User: The target is a DUF2622 domain-containing protein from Cupriavidus.

Target sequence: MQYLARITIHNGTYLEYEALHQRMHAIGFVRVIRAANGVRYSLPDATYVGERFEAVAAVQQLVANQAKQAAPMRGTPQVFVCDYNLAAWSGLPVAK

Starting antibody Fv, numbered sequentially along each chain: VH: EVKLEESGGGLVQPGGSMKLSCAASGFTFSEYTMDWVRQSPEKGLEWVAEIGSKNLDYAIHYAESVKGRFTVSRDDSKSSVYLQMNSLRAEDTGIYYCSGRQYQYWGQGTLVTVSA VL: QVVLTQSPGIMSASPGEKVTITCSASSSVLFVYWFQQKPGTSPKLWIYSTSNLISGVPARFRGSGSGTSYSLTISRMEAEDAATYYCQQDDDLPITFGGGTKLEIK

Folding the sequences together gives this model.
Amino acid sequence: MQYLARITIHNGTYLEYEALHQRMHAIGFVRVIRAANGVRYSLPDATYVGERFEAVAAVQQLVANQAKQAAPMRGTPQVFVCDYNLAAWSGLPVAK
Amino acid sequence: EVKLEESGGGLVQPGGSMKLSCAASGFTFSEYTMDWVRQSPEKGLEWVAEIGSKNLDYAIHYAESVKGRFTVSRDDSKSSVYLQMNSLRAEDTGIYYCSGRQYQYWGQGTLVTVSA
Amino acid sequence: QVVLTQSPGIMSASPGEKVTITCSASSSVLFVYWFQQKPGTSPKLWIYSTSNLISGVPARFRGSGSGTSYSLTISRMEAEDAATYYCQQDDDLPITFGGGTKLEIK
């Protein structure tokens, strides 16, 4: 299934968010989304899409664990995960 | 039918080099992260390397024991993943599997023997 | 790195016996995955996210646990269940496997 994840690390540093991006990549999540014509767009800050075969509750727990490990000195991160079929957007830059 | 088929294993001396290949069919290869996992009697199953899908910008991770010596790569047009192994050591001996779709797909493995 | 320690290393069970294989983690993990491997074949994913059976796995298999303590249970041993079982974690890099439990039929 396709999932969207949005994460906030309260008072997170640049390095902590970079660690988060690397951890999310390791579990199949990226900060770009592909349009139907194949063009890739950069998602907003700390917003990811990916594919996992587990159900949404398990994927949310997995993502929350990555966020906590990326910034263990911070409080509990905000982690939202949903599955999706269709996405639409505006104002996103083309990814390099 | 999903099929993964490793090749390129054999006997090599310590310090030598070898390149493994894994040919995939029966699924959309470019959509999945691919992993190399090795197995030996001494260490059991050991994750070696992974290379992400096109959508993950081909992100690469290595086990610490192989970092700097092994290079994973893929060619989506050939539905293939590769493992270049340099500076081989006796502890690199084992059966090398390619695996995909979060370890749901496995090849039959190719034997690598590093011996003087 | 998370070290997974399986116990026992080898065991035998008669048909119909209950079998329990354990997997202990050196630090807390979110999920454990189980693989079955028969001689001369590659591993097969058997149980994912601690407790979910892969399609086609017999209902006599059960996975359970949390934190540092996980187990695979077979409610009634069948001859076809003789294999080596491996636990795995993949929620912290590097991905690691347990040392395996060889389950034999008496």

All structures and outcomes here are computed, and none comes from a measurement.

The first design is heavy Q104F, in CDR-H3, where Gln104 only grazes the target's Phe53. What happens?

Advisor: It is predicted to be harmful. The model finds no reliable pose, so the cause is unclear, though the ring may be too bulky here.

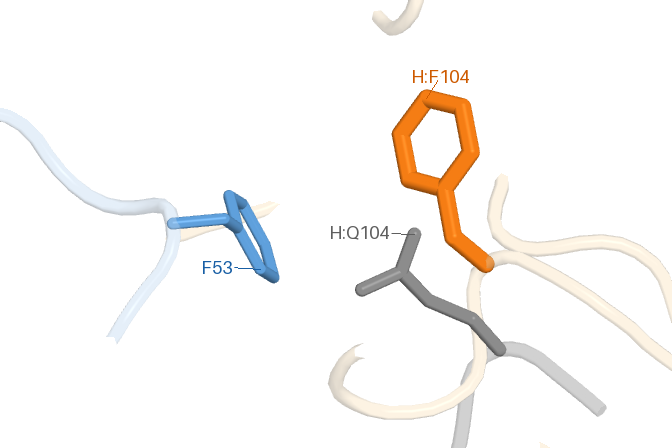
Heavy Q104F beside target Phe53, with the old side chain gray, the new one orange and target residues blue. Only one of the repeated predictions is pictured each time, with dashes for its possible hydrogen bonds; the text goes by what most predictions agree on, which may be fewer bonds.

User: Light Tyr33, in CDR-L1, hydrogen-bonds to target Glu54. What about light Y33P?

Advisor: It scores below the running best, with no dependable pose. Proline cannot supply that hydrogen bond and may also distort the backbone.

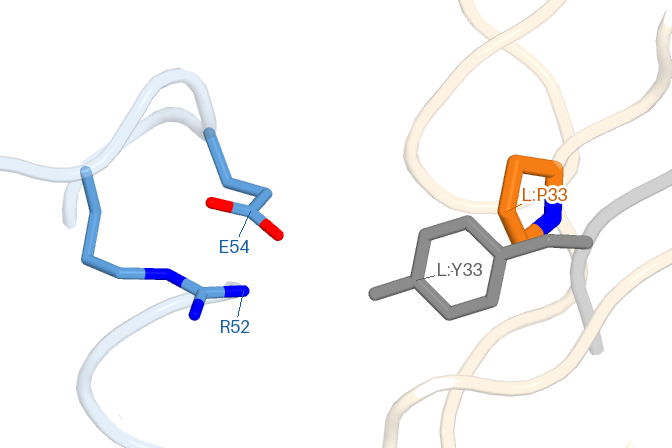
Light Y33P with target Arg52 and Glu54.

User: And heavy L56Q/light L30F? Heavy Leu56, in CDR-H2, lies against target Gly28, Phe29 and Val30, and light Leu30, in CDR-L1, against target Gln61 and Leu62.

Advisor: Predicted binding is greatly reduced, and the placement becomes uncertain. Two packing sites change together, so neither replacement can be blamed alone.

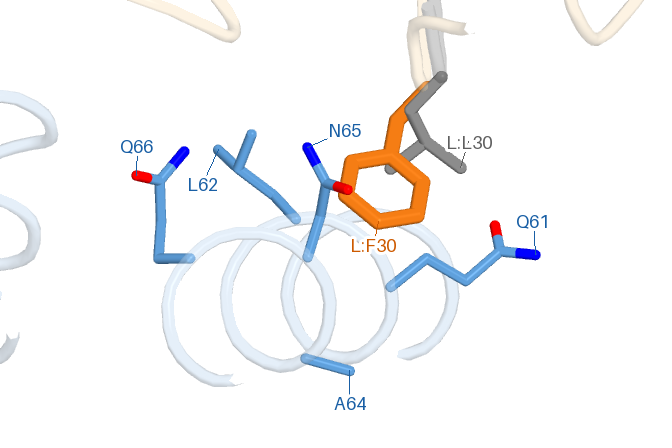
Light L30F laid onto the earlier pose, near target Gln61, Leu62 and Asn65.

User: What does heavy L56F do at that same Gly28 to Val30 patch?

Advisor: It is predicted to be neutral. The ring touches target Val30, Val49, Gly50 and Glu51, apparently trading one patch for a comparable one. The starting design remains the running best.

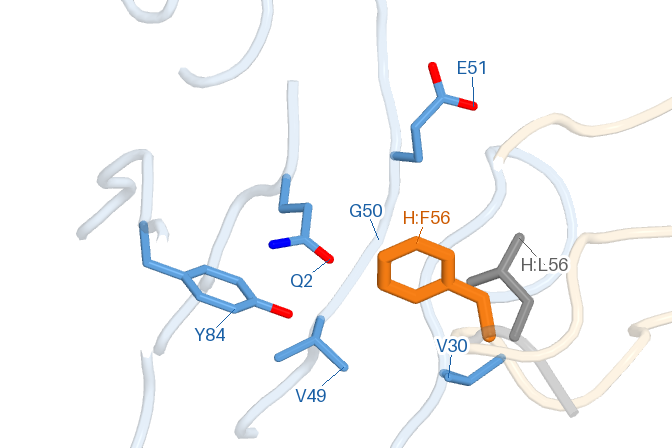
Heavy L56F near target Val30, Val49, Gly50 and Glu51, with the old binder laid onto the new pose.

User: Next door, heavy Asn55 brushes target Val30, Val32 and Arg34. How does heavy N55L fare?

Advisor: This replacement is predicted to be helpful and joins the running best. Leucine settles against target Gln2, Val49, Gly50 and Glu51, while light Leu30 gains contact with target Asn65. Closer packing on the target's strands probably accounts for the gain.

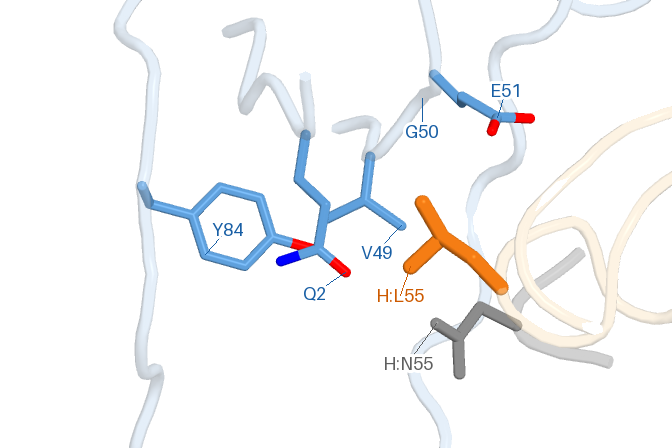
Heavy N55L near target Gln2, Val49, Gly50 and Glu51, with the old binder laid onto the new pose.

User: Light Leu30 now rests on Gln61, Leu62 and Asn65 of a target helix. What about light L30G?

Advisor: The design is far less likely to bind, by the model. Glycine hardly reaches Asn65, and light Asp91 loses its backbone hydrogen bond to target Gln66. Light Phe31 shifts from target Ala58 toward Leu62, but evidently cannot make up for the missing side chain.

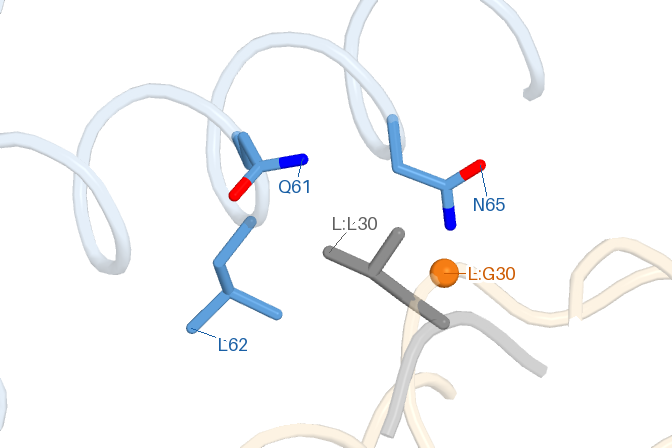
Light L30G with target Gln61, Leu62 and Asn65.

User: Heavy Lys54, in CDR-H2, lies along target Arg34. And heavy K54W?

Advisor: It scores far below the running best. Tryptophan touches both Arg34 and Arg40 of the target, so the contacts do not explain the drop.

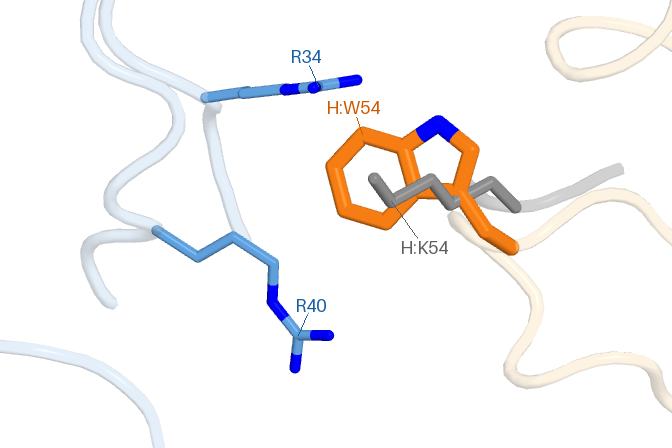
Heavy K54W near target Arg34 and Arg40, with the old binder laid onto the new pose.

User: What about light L30F alone, where leucine covers target Gln61, Leu62 and Asn65?

Advisor: It is predicted to be deleterious. Phenylalanine meets the same residues, but heavy Ala59 loses contact with target His25. Taken with the glycine result, this suggests that leucine's size and shape suit the helix.

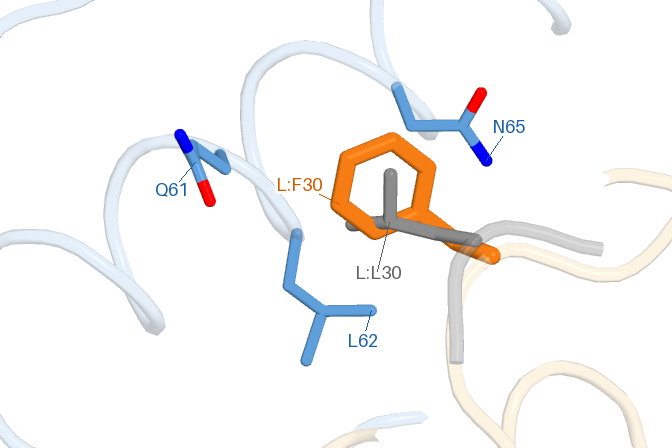
Light L30F with target Gln61, Leu62 and Asn65.

User: Next is heavy T33S/Q102E. Heavy Thr33, in CDR-H1, grazes target Glu51. Heavy Gln102, in CDR-H3, contacts target Arg52 and Phe53, and hydrogen-bonds to Glu54 and the Phe53 backbone.

Advisor: Predicted binding is sharply reduced, with no trustworthy pose. Glutamate lacks glutamine's hydrogen-bond donor and would put a negative charge beside Glu54. That is a plausible cause, though the serine may contribute.

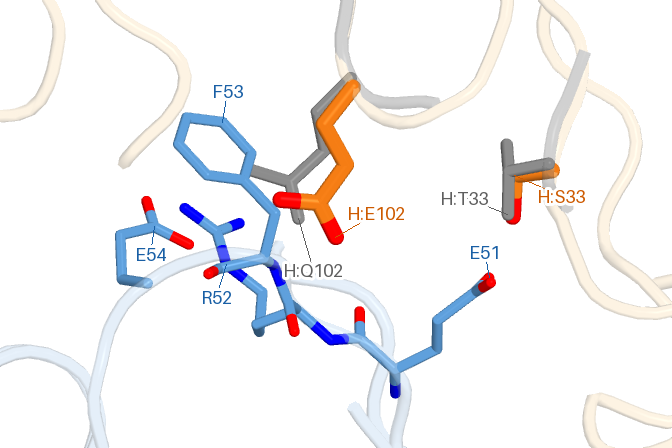
Heavy T33S/Q102E laid onto the earlier pose, near target Glu51, Arg52, Phe53 and Glu54.

User: How about heavy L55V/light D92N? Heavy Leu55 sits on target Gln2 and Val49 to Glu51, while light Asp92, in CDR-L3, only just reaches target Arg23.

Advisor: The pair is predicted to be very harmful, and no pose is convincing. Valine's branch near the backbone may fit poorly, or losing the charge near Arg23 may matter. The two effects cannot be separated.

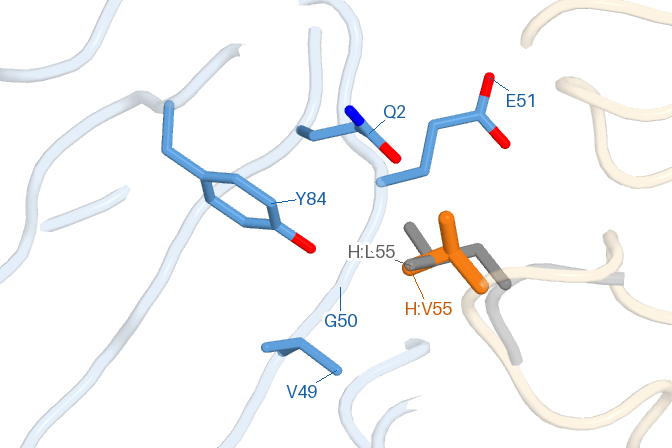
Heavy L55V with target Gln2, Val49, Gly50 and Glu51.

User: And heavy E31S/Q102N? Heavy Glu31, in CDR-H1, skims target Glu51, and heavy Gln102 has its hydrogen bonds to target Phe53 and Glu54.

Advisor: This design scores far below the running best and cannot be placed reliably. Asparagine keeps the amide but may be too short for those bonds. Both designs that alter heavy Gln102 fare badly, although each carries a second replacement.

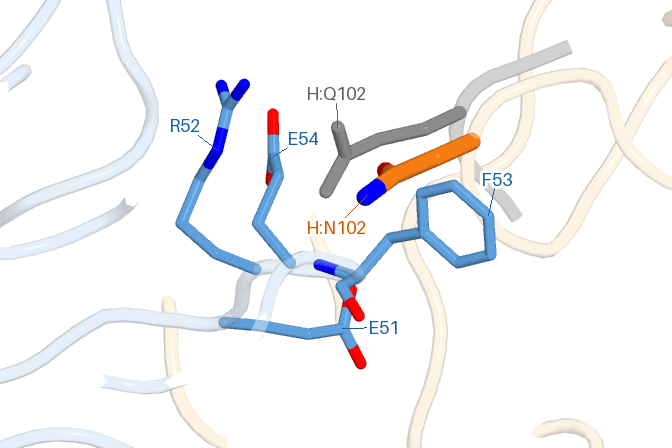
Heavy Q102N with target Glu51, Arg52, Phe53 and Glu54.

User: Light Tyr48, a framework residue, leans on target Phe53. What does light Y48F do?

Advisor: By the model, it makes the design less likely to bind. The ring still meets Phe53, and the contacts do not reveal why the hydroxyl matters.

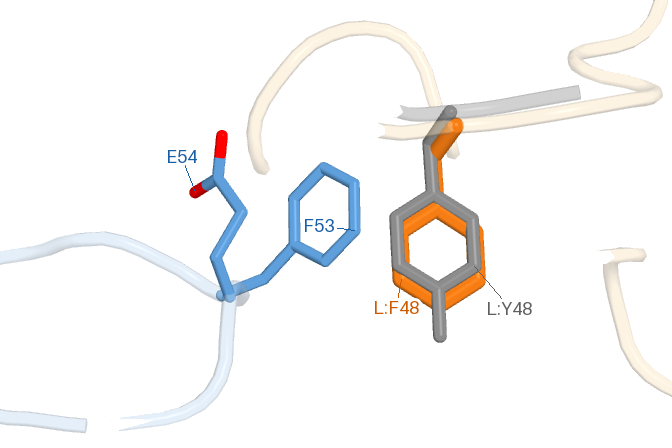
Light Y48F with target Phe53 and Glu54.

User: Light Asp91, in CDR-L3, hydrogen-bonds to target Asn65 and has a backbone hydrogen bond with target Gln66. What about light D91E?

Advisor: Predicted binding is greatly improved, and the replacement is carried forward. Glutamate keeps both bonds and also lies against target Leu62. Its extra methylene probably improves the fit to the helix, even though heavy Ala59 and His61 lose their contacts with target His25.

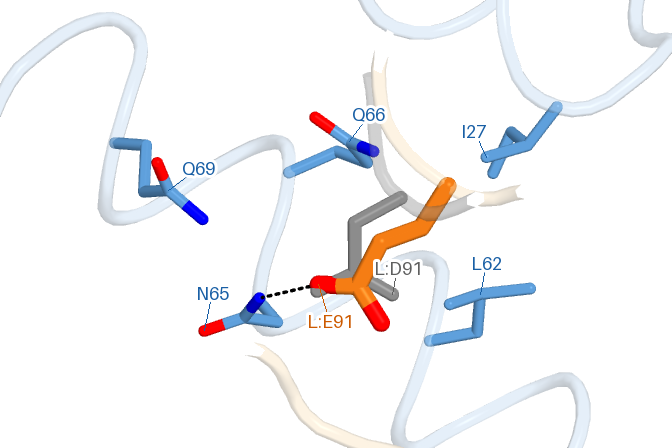
Light D91E with target Leu62, Asn65 and Gln66.

User: Next is heavy L56R/light S49T. Heavy Leu56 now touches target Gly28, Val30 and Gly50, and light Ser49, in CDR-L2, grazes target Glu54.

Advisor: The pair is predicted to be strongly beneficial, giving a new running best. Arginine stays against Gly28, forms a salt bridge with target Glu51 and hydrogen-bonds to its backbone, despite the like charge of target Arg52 nearby. Threonine packs against Glu54.

Heavy Ser53 also gains a hydrogen bond to Glu51, while light Glu91 loses its bond to target Asn65 and light Tyr33 its bond to Arg52. Pairing with Glu51 is an appealing explanation, but neither replacement is tested alone.

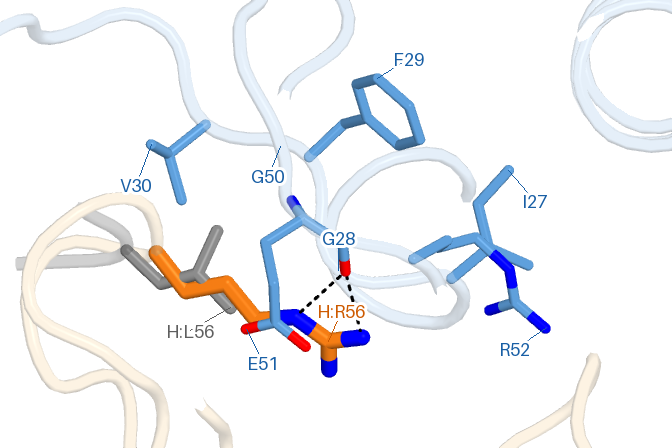
Heavy L56R with target Gly28, Glu51 and Arg52.

User: What about heavy L55N, restoring asparagine where leucine covers target Gln2 and Val49 to Glu51?

Advisor: Predicted binding is essentially unchanged, so the running best keeps leucine. Asparagine now touches target Gln2 and hydrogen-bonds to target Tyr84 and the Gly50 backbone. These bonds seem to offset the lost packing, so leucine's earlier advantage may depend on the surrounding residues.

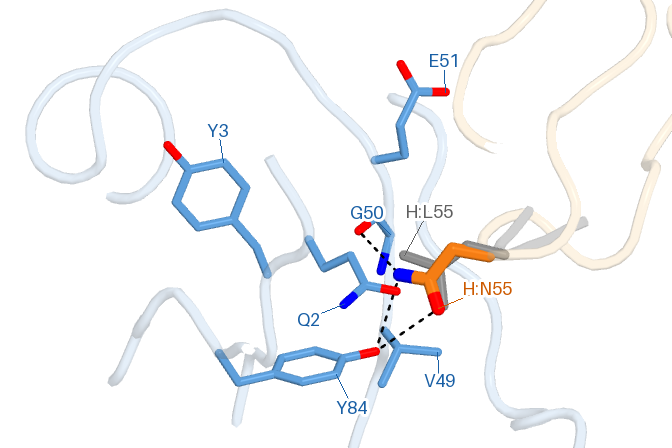
Heavy L55N with target Gln2, Gly50 and Tyr84.

User: Which design is best overall, and what does this target want?

Advisor: The best carries heavy N55L/L56R and light S49T/D91E. It scores far above the start, with a confidently modelled interface.

Its sequence is: VH: EVKLEESGGGLVQPGGSMKLSCAASGFTFSEYTMDWVRQSPEKGLEWVAEIGSKLRDYAIHYAESVKGRFTVSRDDSKSSVYLQMNSLRAEDTGIYYCSGRQYQYWGQGTLVTVSA VL: QVVLTQSPGIMSASPGEKVTITCSASSSVLFVYWFQQKPGTSPKLWIYTTSNLISGVPARFRGSGSGTSYSLTISRMEAEDAATYYCQQDEDLPITFGGGTKLEIK

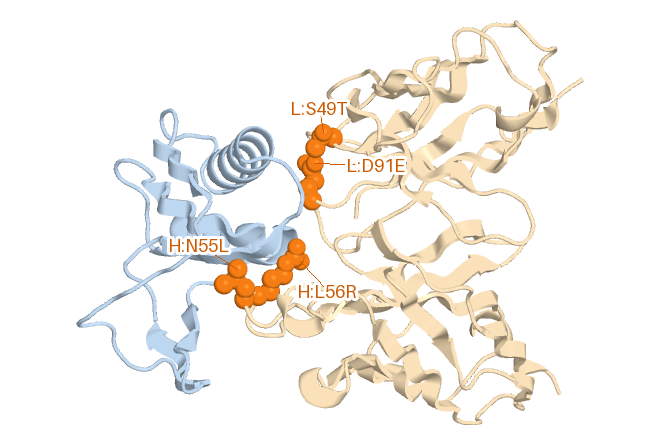
The final complex, with the target pale blue, the binder pale orange and side chains that differ from the start as orange spheres.

Around target Glu51, the predictions favor polar partners, heavy Thr33, Ser53 and Arg56, with the arginine's benefit seen only alongside light Thr49. Heavy 55 suits leucine for packing or, in the final setting, asparagine for hydrogen bonding. Heavy Asp57 pairs with target Arg34 and Arg40.

At target Phe53 and Glu54, they favor keeping the amide of heavy Gln102, along with heavy Gln104 and light Tyr33 and Tyr48. On the helix bearing target Leu62, they favor a medium-sized aliphatic side chain at light 30 and glutamate's longer reach at light 91.

They argue against large rings at heavy 54, heavy 104 and light 30, glycine at light 30, proline at light 33 and removing the hydroxyl at light 48. More tentatively, they also disfavor a shorter or acidic side chain at heavy 102.